Engineer: The target is adenylyl-sulfate kinase from Erysipelotrichaceae.

Target sequence: MIQRGSLMLRNVVFVLTGKAQSGKDTVAVMIQQLLKSKYESSSIQLAYADVLKDICVRNYGYRDKDKDRAILQNVGDVIRQNNEDYFVHVVWDLIVSMMSNTKYFIVTDARFENEMRPEPYNHYLSIVNVYIDNKNKHGLRGDVAKHESEQIATTPDLSKFDYVIDNSKDLEDTFLEVMKMVDNVIDNQARAYQELREETGLDVPQTETKQ

Starting minibinder: MLEFLSEEDRKKVERLKKGPYGKQFEKIFKVIEKRFKKNYNKSKDDSESELYIVFFRHEVYELIKEFEELEKES

Folding the sequences together gives this model.
Amino acid sequence: MIQRGSLMLRNVVFVLTGKAQSGKDTVAVMIQQLLKSKYESSSIQLAYADVLKDICVRNYGYRDKDKDRAILQNVGDVIRQNNEDYFVHVVWDLIVSMMSNTKYFIVTDARFENEMRPEPYNHYLSIVNVYIDNKNKHGLRGDVAKHESEQIATTPDLSKFDYVIDNSKDLEDTFLEVMKMVDNVIDNQARAYQELREETGLDVPQTETKQ
Amino acid sequence: MLEFLSEEDRKKVERLKKGPYGKQFEKIFKVIEKRFKKNYNKSKDDSESELYIVFFRHEVYELIKEFEELEKES
């Protein structure tokens, strides 16, 4: 069933997936810059990894400077075994707490299926899944690259993404692709809103509407 | 459903129902109410119930803003 009665311009959450060093942070900044400069709108970046890193720093002696992903992967595995949606609830409840004041959010590091379109959030927020492709980067190496958290980014099912951004070229080419994506996302929302206005007679004064 | 809204928003809902776009406002408000009733009644636990209340308040707040803006532009 199509989401009829998408009544207002919903908050938009861009959810980025890509291999390590694919340029997810670069694309996130580009989205924010475009939203601010062209659409006069603020945005907030969030990362599942920041939640996990904080837990590891506080409890397991992790230091981010060491870039030891095995600790992150192992602790993340234990947490997900106890509650597979733990990181989802932390990040997305933060989005919900901020959505009345900020229209746009960027989640920079989705790596699992349940991190891409989590229920019930996906029924109220407009989620845009974006794959960041960089053919010049292999991502992680060794055993950490074989971990479950790296599998979607390494061998993506592209049909599960709304957009694919090629970050293999220079920055200007990447920015043009990002601009096309953001413009299209906003245009689609405007079109859906216009359909709703026509369906409800919002453009017709009350005295002329048959109710 | 009105018990889930702030007193301020309840007053604005009642005012907007009587305003120049009241029929259109009420059409959309009833859709929001139906979706909230369905989801709230299906909630698994208190945490999920609170999420649906937050989403309901948010949708009503945005609807109020949209119609108040529409009234200013008329």

Analyst: Every structure and binding outcome here is computed, not measured.

Engineer: Would Q24M be worth keeping in the binder?

Analyst: No, predicted binding declines. Gln24, in helix 2, hydrogen-bonds to the target's Gly201 backbone and rests against its Leu202. Methionine cannot donate that bond, which may matter, but the mutant has no reliable pose to inspect.

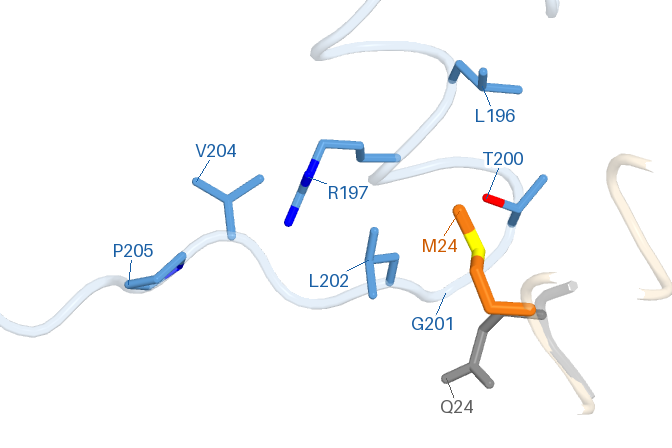
Q24M near target Thr200, Gly201 and Leu202, with the old side chain gray, the new orange and target residues blue. Only one of the repeated predictions is pictured each time, with dashes for its possible hydrogen bonds; the text counts only contacts that most of the models share.

Engineer: Up, down or flat after F67I?

Analyst: Up, in the prediction, so it joins the baseline. Both side chains at this helix 3 position touch target Leu202. Binder Ile28 now reaches Leu202 too, and binder Tyr21 meets target Gln206, so the smaller residue may let its neighbors settle closer.

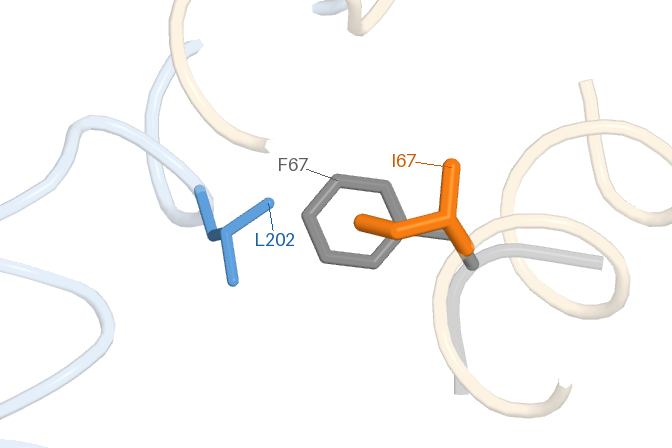
F67I beside target Leu202.

Engineer: Can I order N39Y without losing binding?

Analyst: Yes, binding is expected to improve, and it carries forward. Asn39, in helix 2, hydrogen-bonds to target Tyr124. Tyrosine bonds to target His123 instead and lies against both rings, plausibly burying more surface.

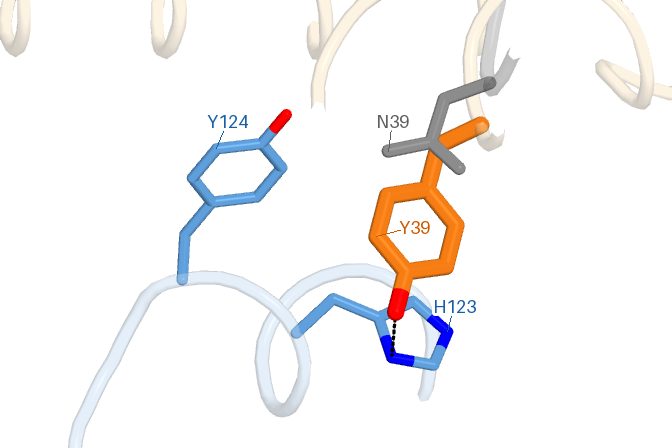
N39Y beside target His123 and Tyr124.

Engineer: Are Y39S, L63V and L70E worth adopting together?

Analyst: No, predicted binding falls sharply. Ser39 bonds to target Tyr124 but gives up the ring packing. Val63 still touches target Met8, and Glu70 gains a salt bridge to target Arg197. Lost packing could explain the fall, though no mutation is isolated.

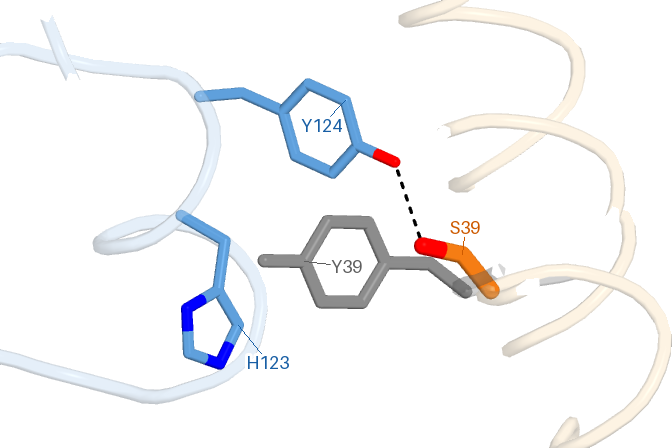
Y39S beside target His123 and Tyr124.

Engineer: Which way does binding go with K23I, Q24L and E62A?

Analyst: Far down, as modelled. Leu24 keeps target Leu202 but loses glutamine's bonds to the target backbone at Gly201 and Val204. Ile23 still meets target Gln206, and Ala62 touches target Leu7 and Met8. Stripping three polar side chains may be costly, but their effects cannot be separated.

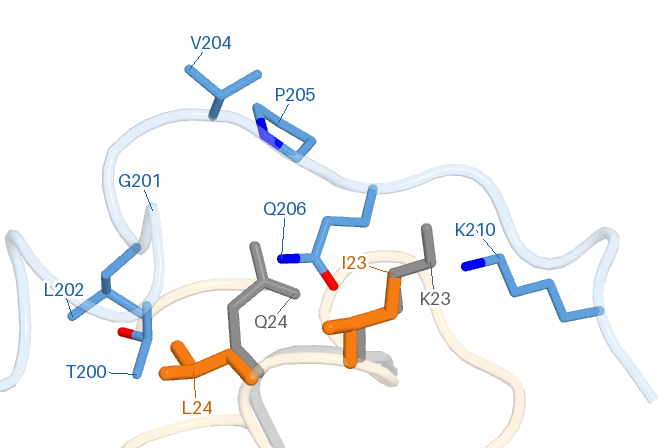
Q24L and K23I near target Gly201, Leu202, Val204 and Gln206.

Engineer: Is it safe to order F36I, F55H and E66R together?

Analyst: No, a large drop is predicted, with no dependable pose. In the baseline, Phe36 only grazes target Tyr124, while Phe55 sits among the target's Val96, Met99, Tyr121, Tyr124 and Leu125. Glu66 pairs with target Arg197, which arginine would repel. Either of the last two changes could hurt.

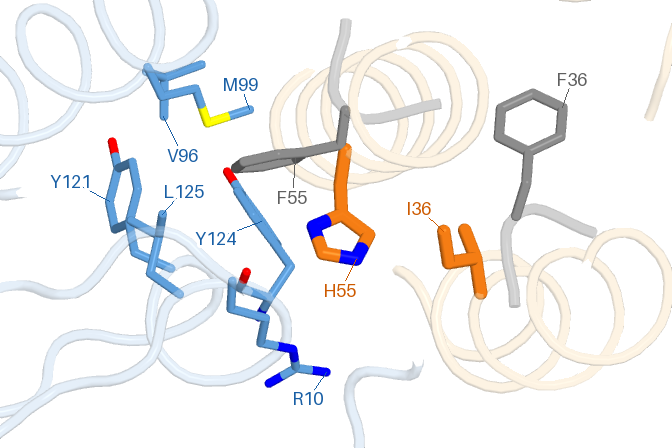
F55H and F36I near target Val96, Met99, Tyr121, Tyr124 and Leu125.

Engineer: Would E48D be a keeper?

Analyst: No, computed binding declines. Glu48, in helix 3, leans on target Pro120. Aspartate has the same charge but is one carbon shorter and scarcely reaches it, suggesting that length matters.

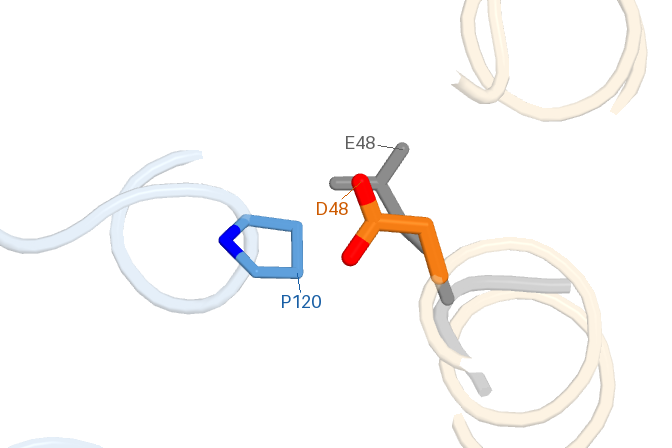
E48D beside target Pro120.

Engineer: Up, down or flat for E48K with L63R?

Analyst: Steeply down in the prediction, and the binder cannot be placed with confidence. The baseline's Glu48 contacts target Pro120, and its Leu63 contacts target Met8. Positive charges may suit these nonpolar partners poorly, but either mutation could be responsible.

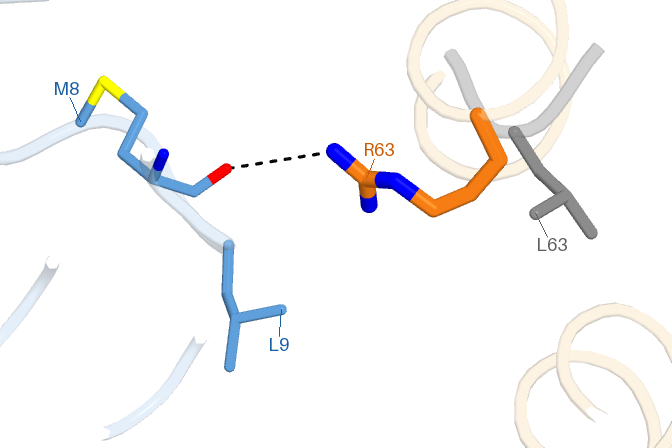
L63R near target Met8 and Leu9.

Engineer: Can I order V31I with R35K and keep binding?

Analyst: Yes, predicted binding improves, and both helix 2 mutations enter the baseline. Val31 has no consistent contact, whereas isoleucine brushes target Leu196 and Thr200. Lys35, like arginine, touches target Tyr124 and sits near the like-charged target Arg10, but adds a hydrogen bond to the target's His123 backbone. Either gain might help.

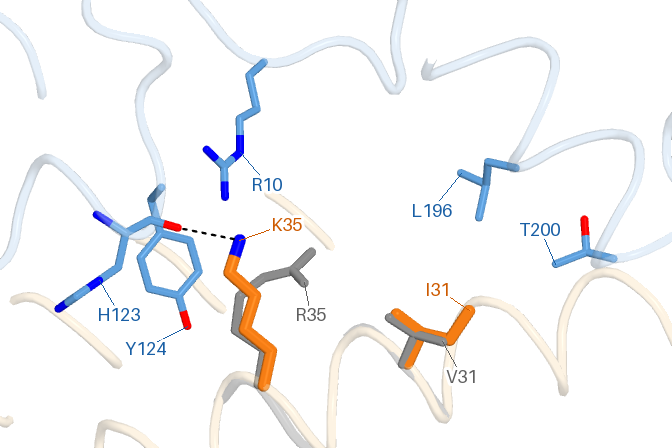
R35K and V31I near target Arg10, His123, Tyr124, Leu196 and Thr200.

Engineer: Would H58Y be worth adopting?

Analyst: No, modelled binding declines. His58, in helix 3, lies against target Met99 and Ser100 and bonds to the latter. Tyrosine keeps the packing and bonds instead to the target's Asn11 and Met99 backbone. Those contacts don't explain the loss.

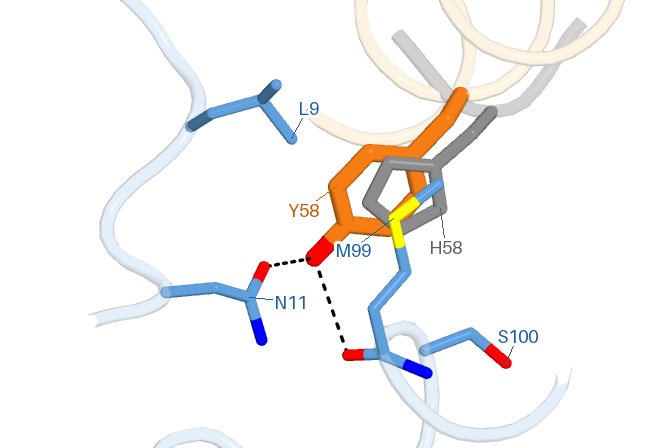
H58Y beside target Asn11, Met99 and Ser100.

Engineer: Where does Q24N take binding?

Analyst: Down, by prediction. Asparagine keeps the bond to the target's Gly201 backbone and adds one to its Thr200 backbone, though it stops packing against Gly201. An extra hydrogen bond does not guarantee a gain.

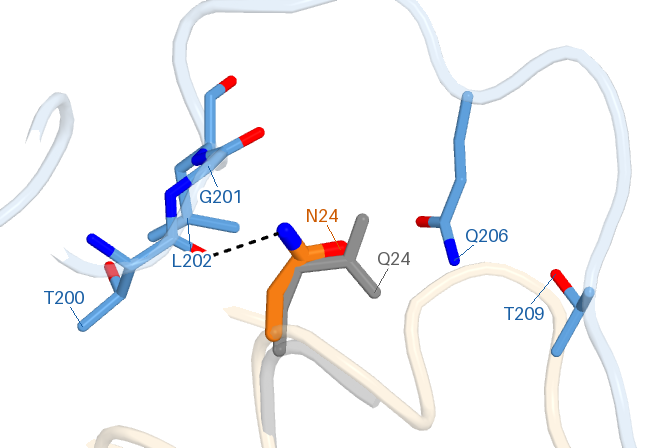
Q24N near target Thr200, Gly201 and Leu202.

Engineer: Could I safely order Q24N, I28L and H58Y together?

Analyst: No, expected binding drops a long way. Asn24 bonds as before, and Tyr58 again reaches target Asn11. Leu28 keeps target Thr200 and Leu202 but trades target Met8 for Leu196. The other two mutations each lose alone, so leucine's share is unclear.

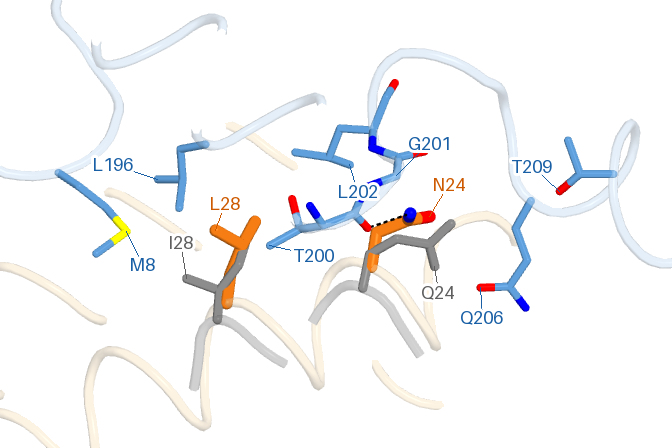
Q24N and I28L near target Met8, Leu196, Thr200, Gly201 and Leu202.

Engineer: What about keeping Y52H, H58Y and E62N as a set?

Analyst: Yes, predicted binding improves, and all three join the baseline. His52 preserves tyrosine's contacts with target Pro120 and Tyr124 and adds a hydrogen bond to Tyr124. Asn62 stays against target Leu7 and now bonds to its backbone. Tyr58 repeats its bonds to target Asn11 and Met99, although binder Tyr39 loses its bond to target His123. Since H58Y loses alone, the gain presumably comes from its companions or the combination.

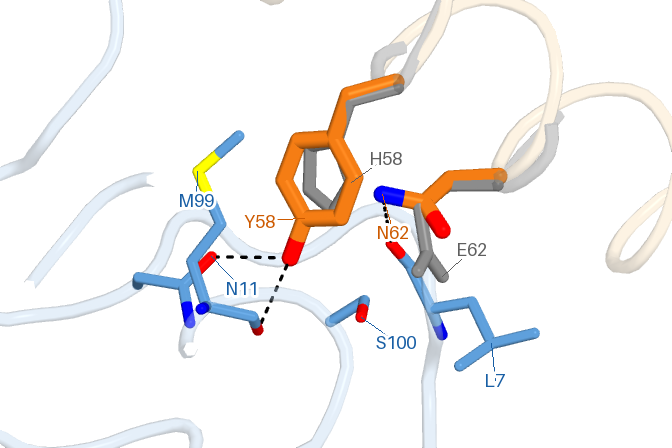
H58Y and E62N near target Leu7, Asn11, Met99 and Ser100.

Engineer: Up, down or flat with I31F and N62D?

Analyst: Sharply down, as computed. Phe31 makes no lasting contact. Asp62 shifts from target Leu7 to Met8 and loses the backbone bond, perhaps because it lacks asparagine's donor group. Binder Glu59 gains a salt bridge to target Arg10, which doesn't rescue the pair.

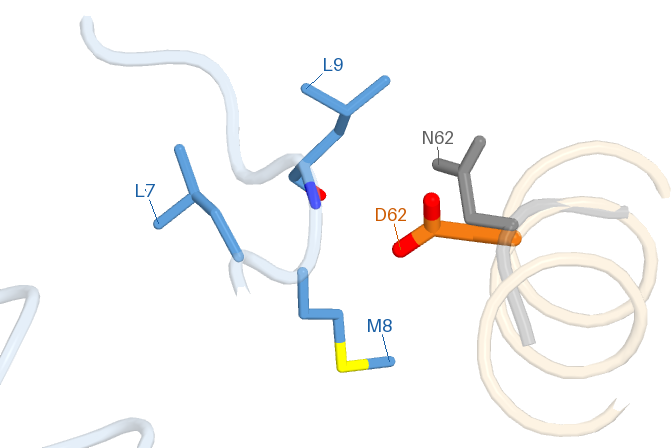
N62D near target Leu7, Met8 and Leu9.

Engineer: Can I order Q24S without worry?

Analyst: Yes, predicted binding holds about steady, so the baseline keeps glutamine. In this baseline, Gln24 simply rests on target Gly201 and Leu202. Serine bonds to the target backbone from Thr200 to Leu202 and to target Gln206, perhaps offsetting its smaller surface.

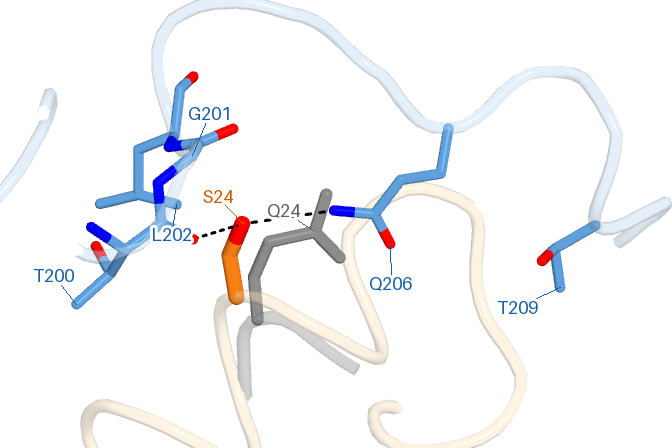
Q24S near target Thr200, Gly201, Leu202 and Gln206.

Engineer: Are F55A and L70M worth keeping?

Analyst: No, modelled binding declines heavily. Of Phe55's hydrophobic partners on the target, alanine retains only Tyr124. Met70 sits more firmly on target Leu202 than leucine does. The emptied patch is the likelier cause, though the two change together.

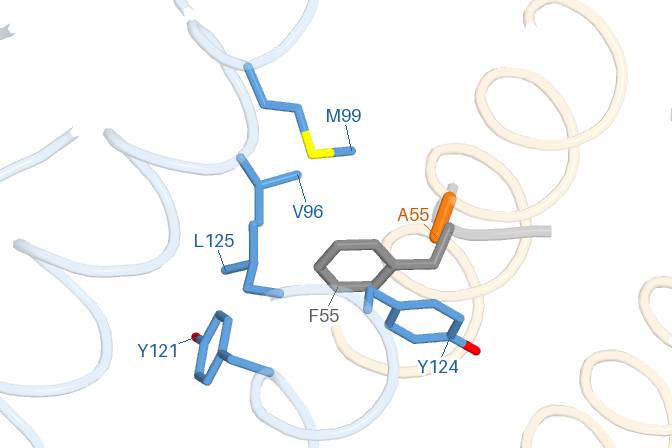
F55A near target Val96, Met99, Tyr121, Tyr124 and Leu125.

Engineer: Which way for F55H alone?

Analyst: Far down, in the prediction. Histidine keeps target Met99 and Tyr124 but loses Val96, Tyr121 and Leu125. A smaller, polar ring seems a poor fit for this greasy patch, consistent with both earlier rounds that replace Phe55.

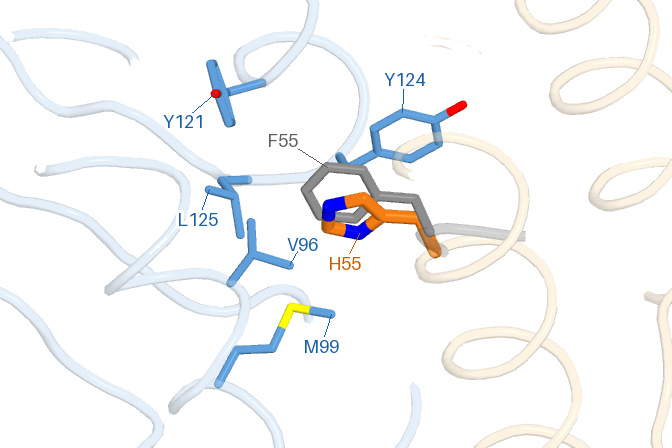
F55H near target Val96, Met99, Tyr121, Tyr124 and Leu125.

Engineer: Which design comes out best overall?

Analyst: The one carrying V31I, R35K, N39Y, Y52H, H58Y, E62N and F67I. It is predicted to bind far better than the start, with a confidently modelled interface.

Final sequence: MLEFLSEEDRKKVERLKKGPYGKQFEKIFKIIEKKFKKYYNKSKDDSESELHIVFFRYEVYNLIKEIEELEKES

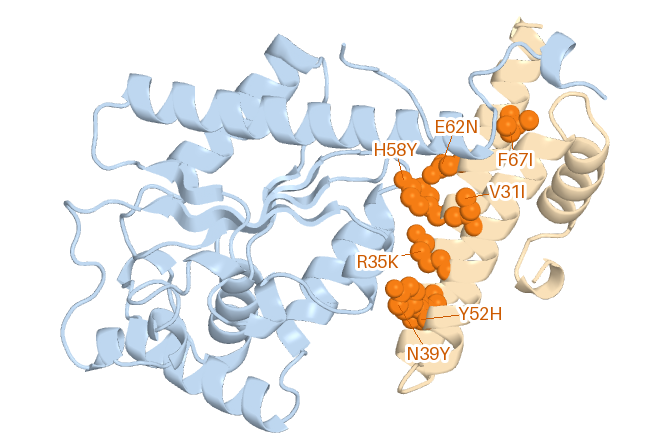
The final complex, with the target pale blue, the binder pale orange and side chains that differ from the start as orange spheres.

Engineer: What does this target want from a binder?

Analyst: The predictions favor a large hydrophobic ring, Phe55, in the target patch formed by Val96, Met99, Tyr121, Tyr124 and Leu125. Nearby, they favor binder Tyr39 against target His123, and Glu48 long enough to reach target Pro120. Around target Leu202, they prefer binder Ile67 to phenylalanine, and glutamine or serine at binder position 24.

Binder Lys35, His52 and Asn62 supply hydrogen bonds to the target's His123 backbone, Tyr124 and Leu7 backbone, respectively. Their support, like that for Ile31 and Tyr58, comes only from combinations. Binder Leu63 and Glu66, both against target Met8, are retained but never tested alone.

The predictions argue against shrinking Phe55 or making it polar, shortening Glu48, putting methionine or asparagine at 24, and introducing Tyr58 by itself. They also caution against judging a mutation by added hydrogen bonds or salt bridges, since several designs gain those and still lose predicted binding.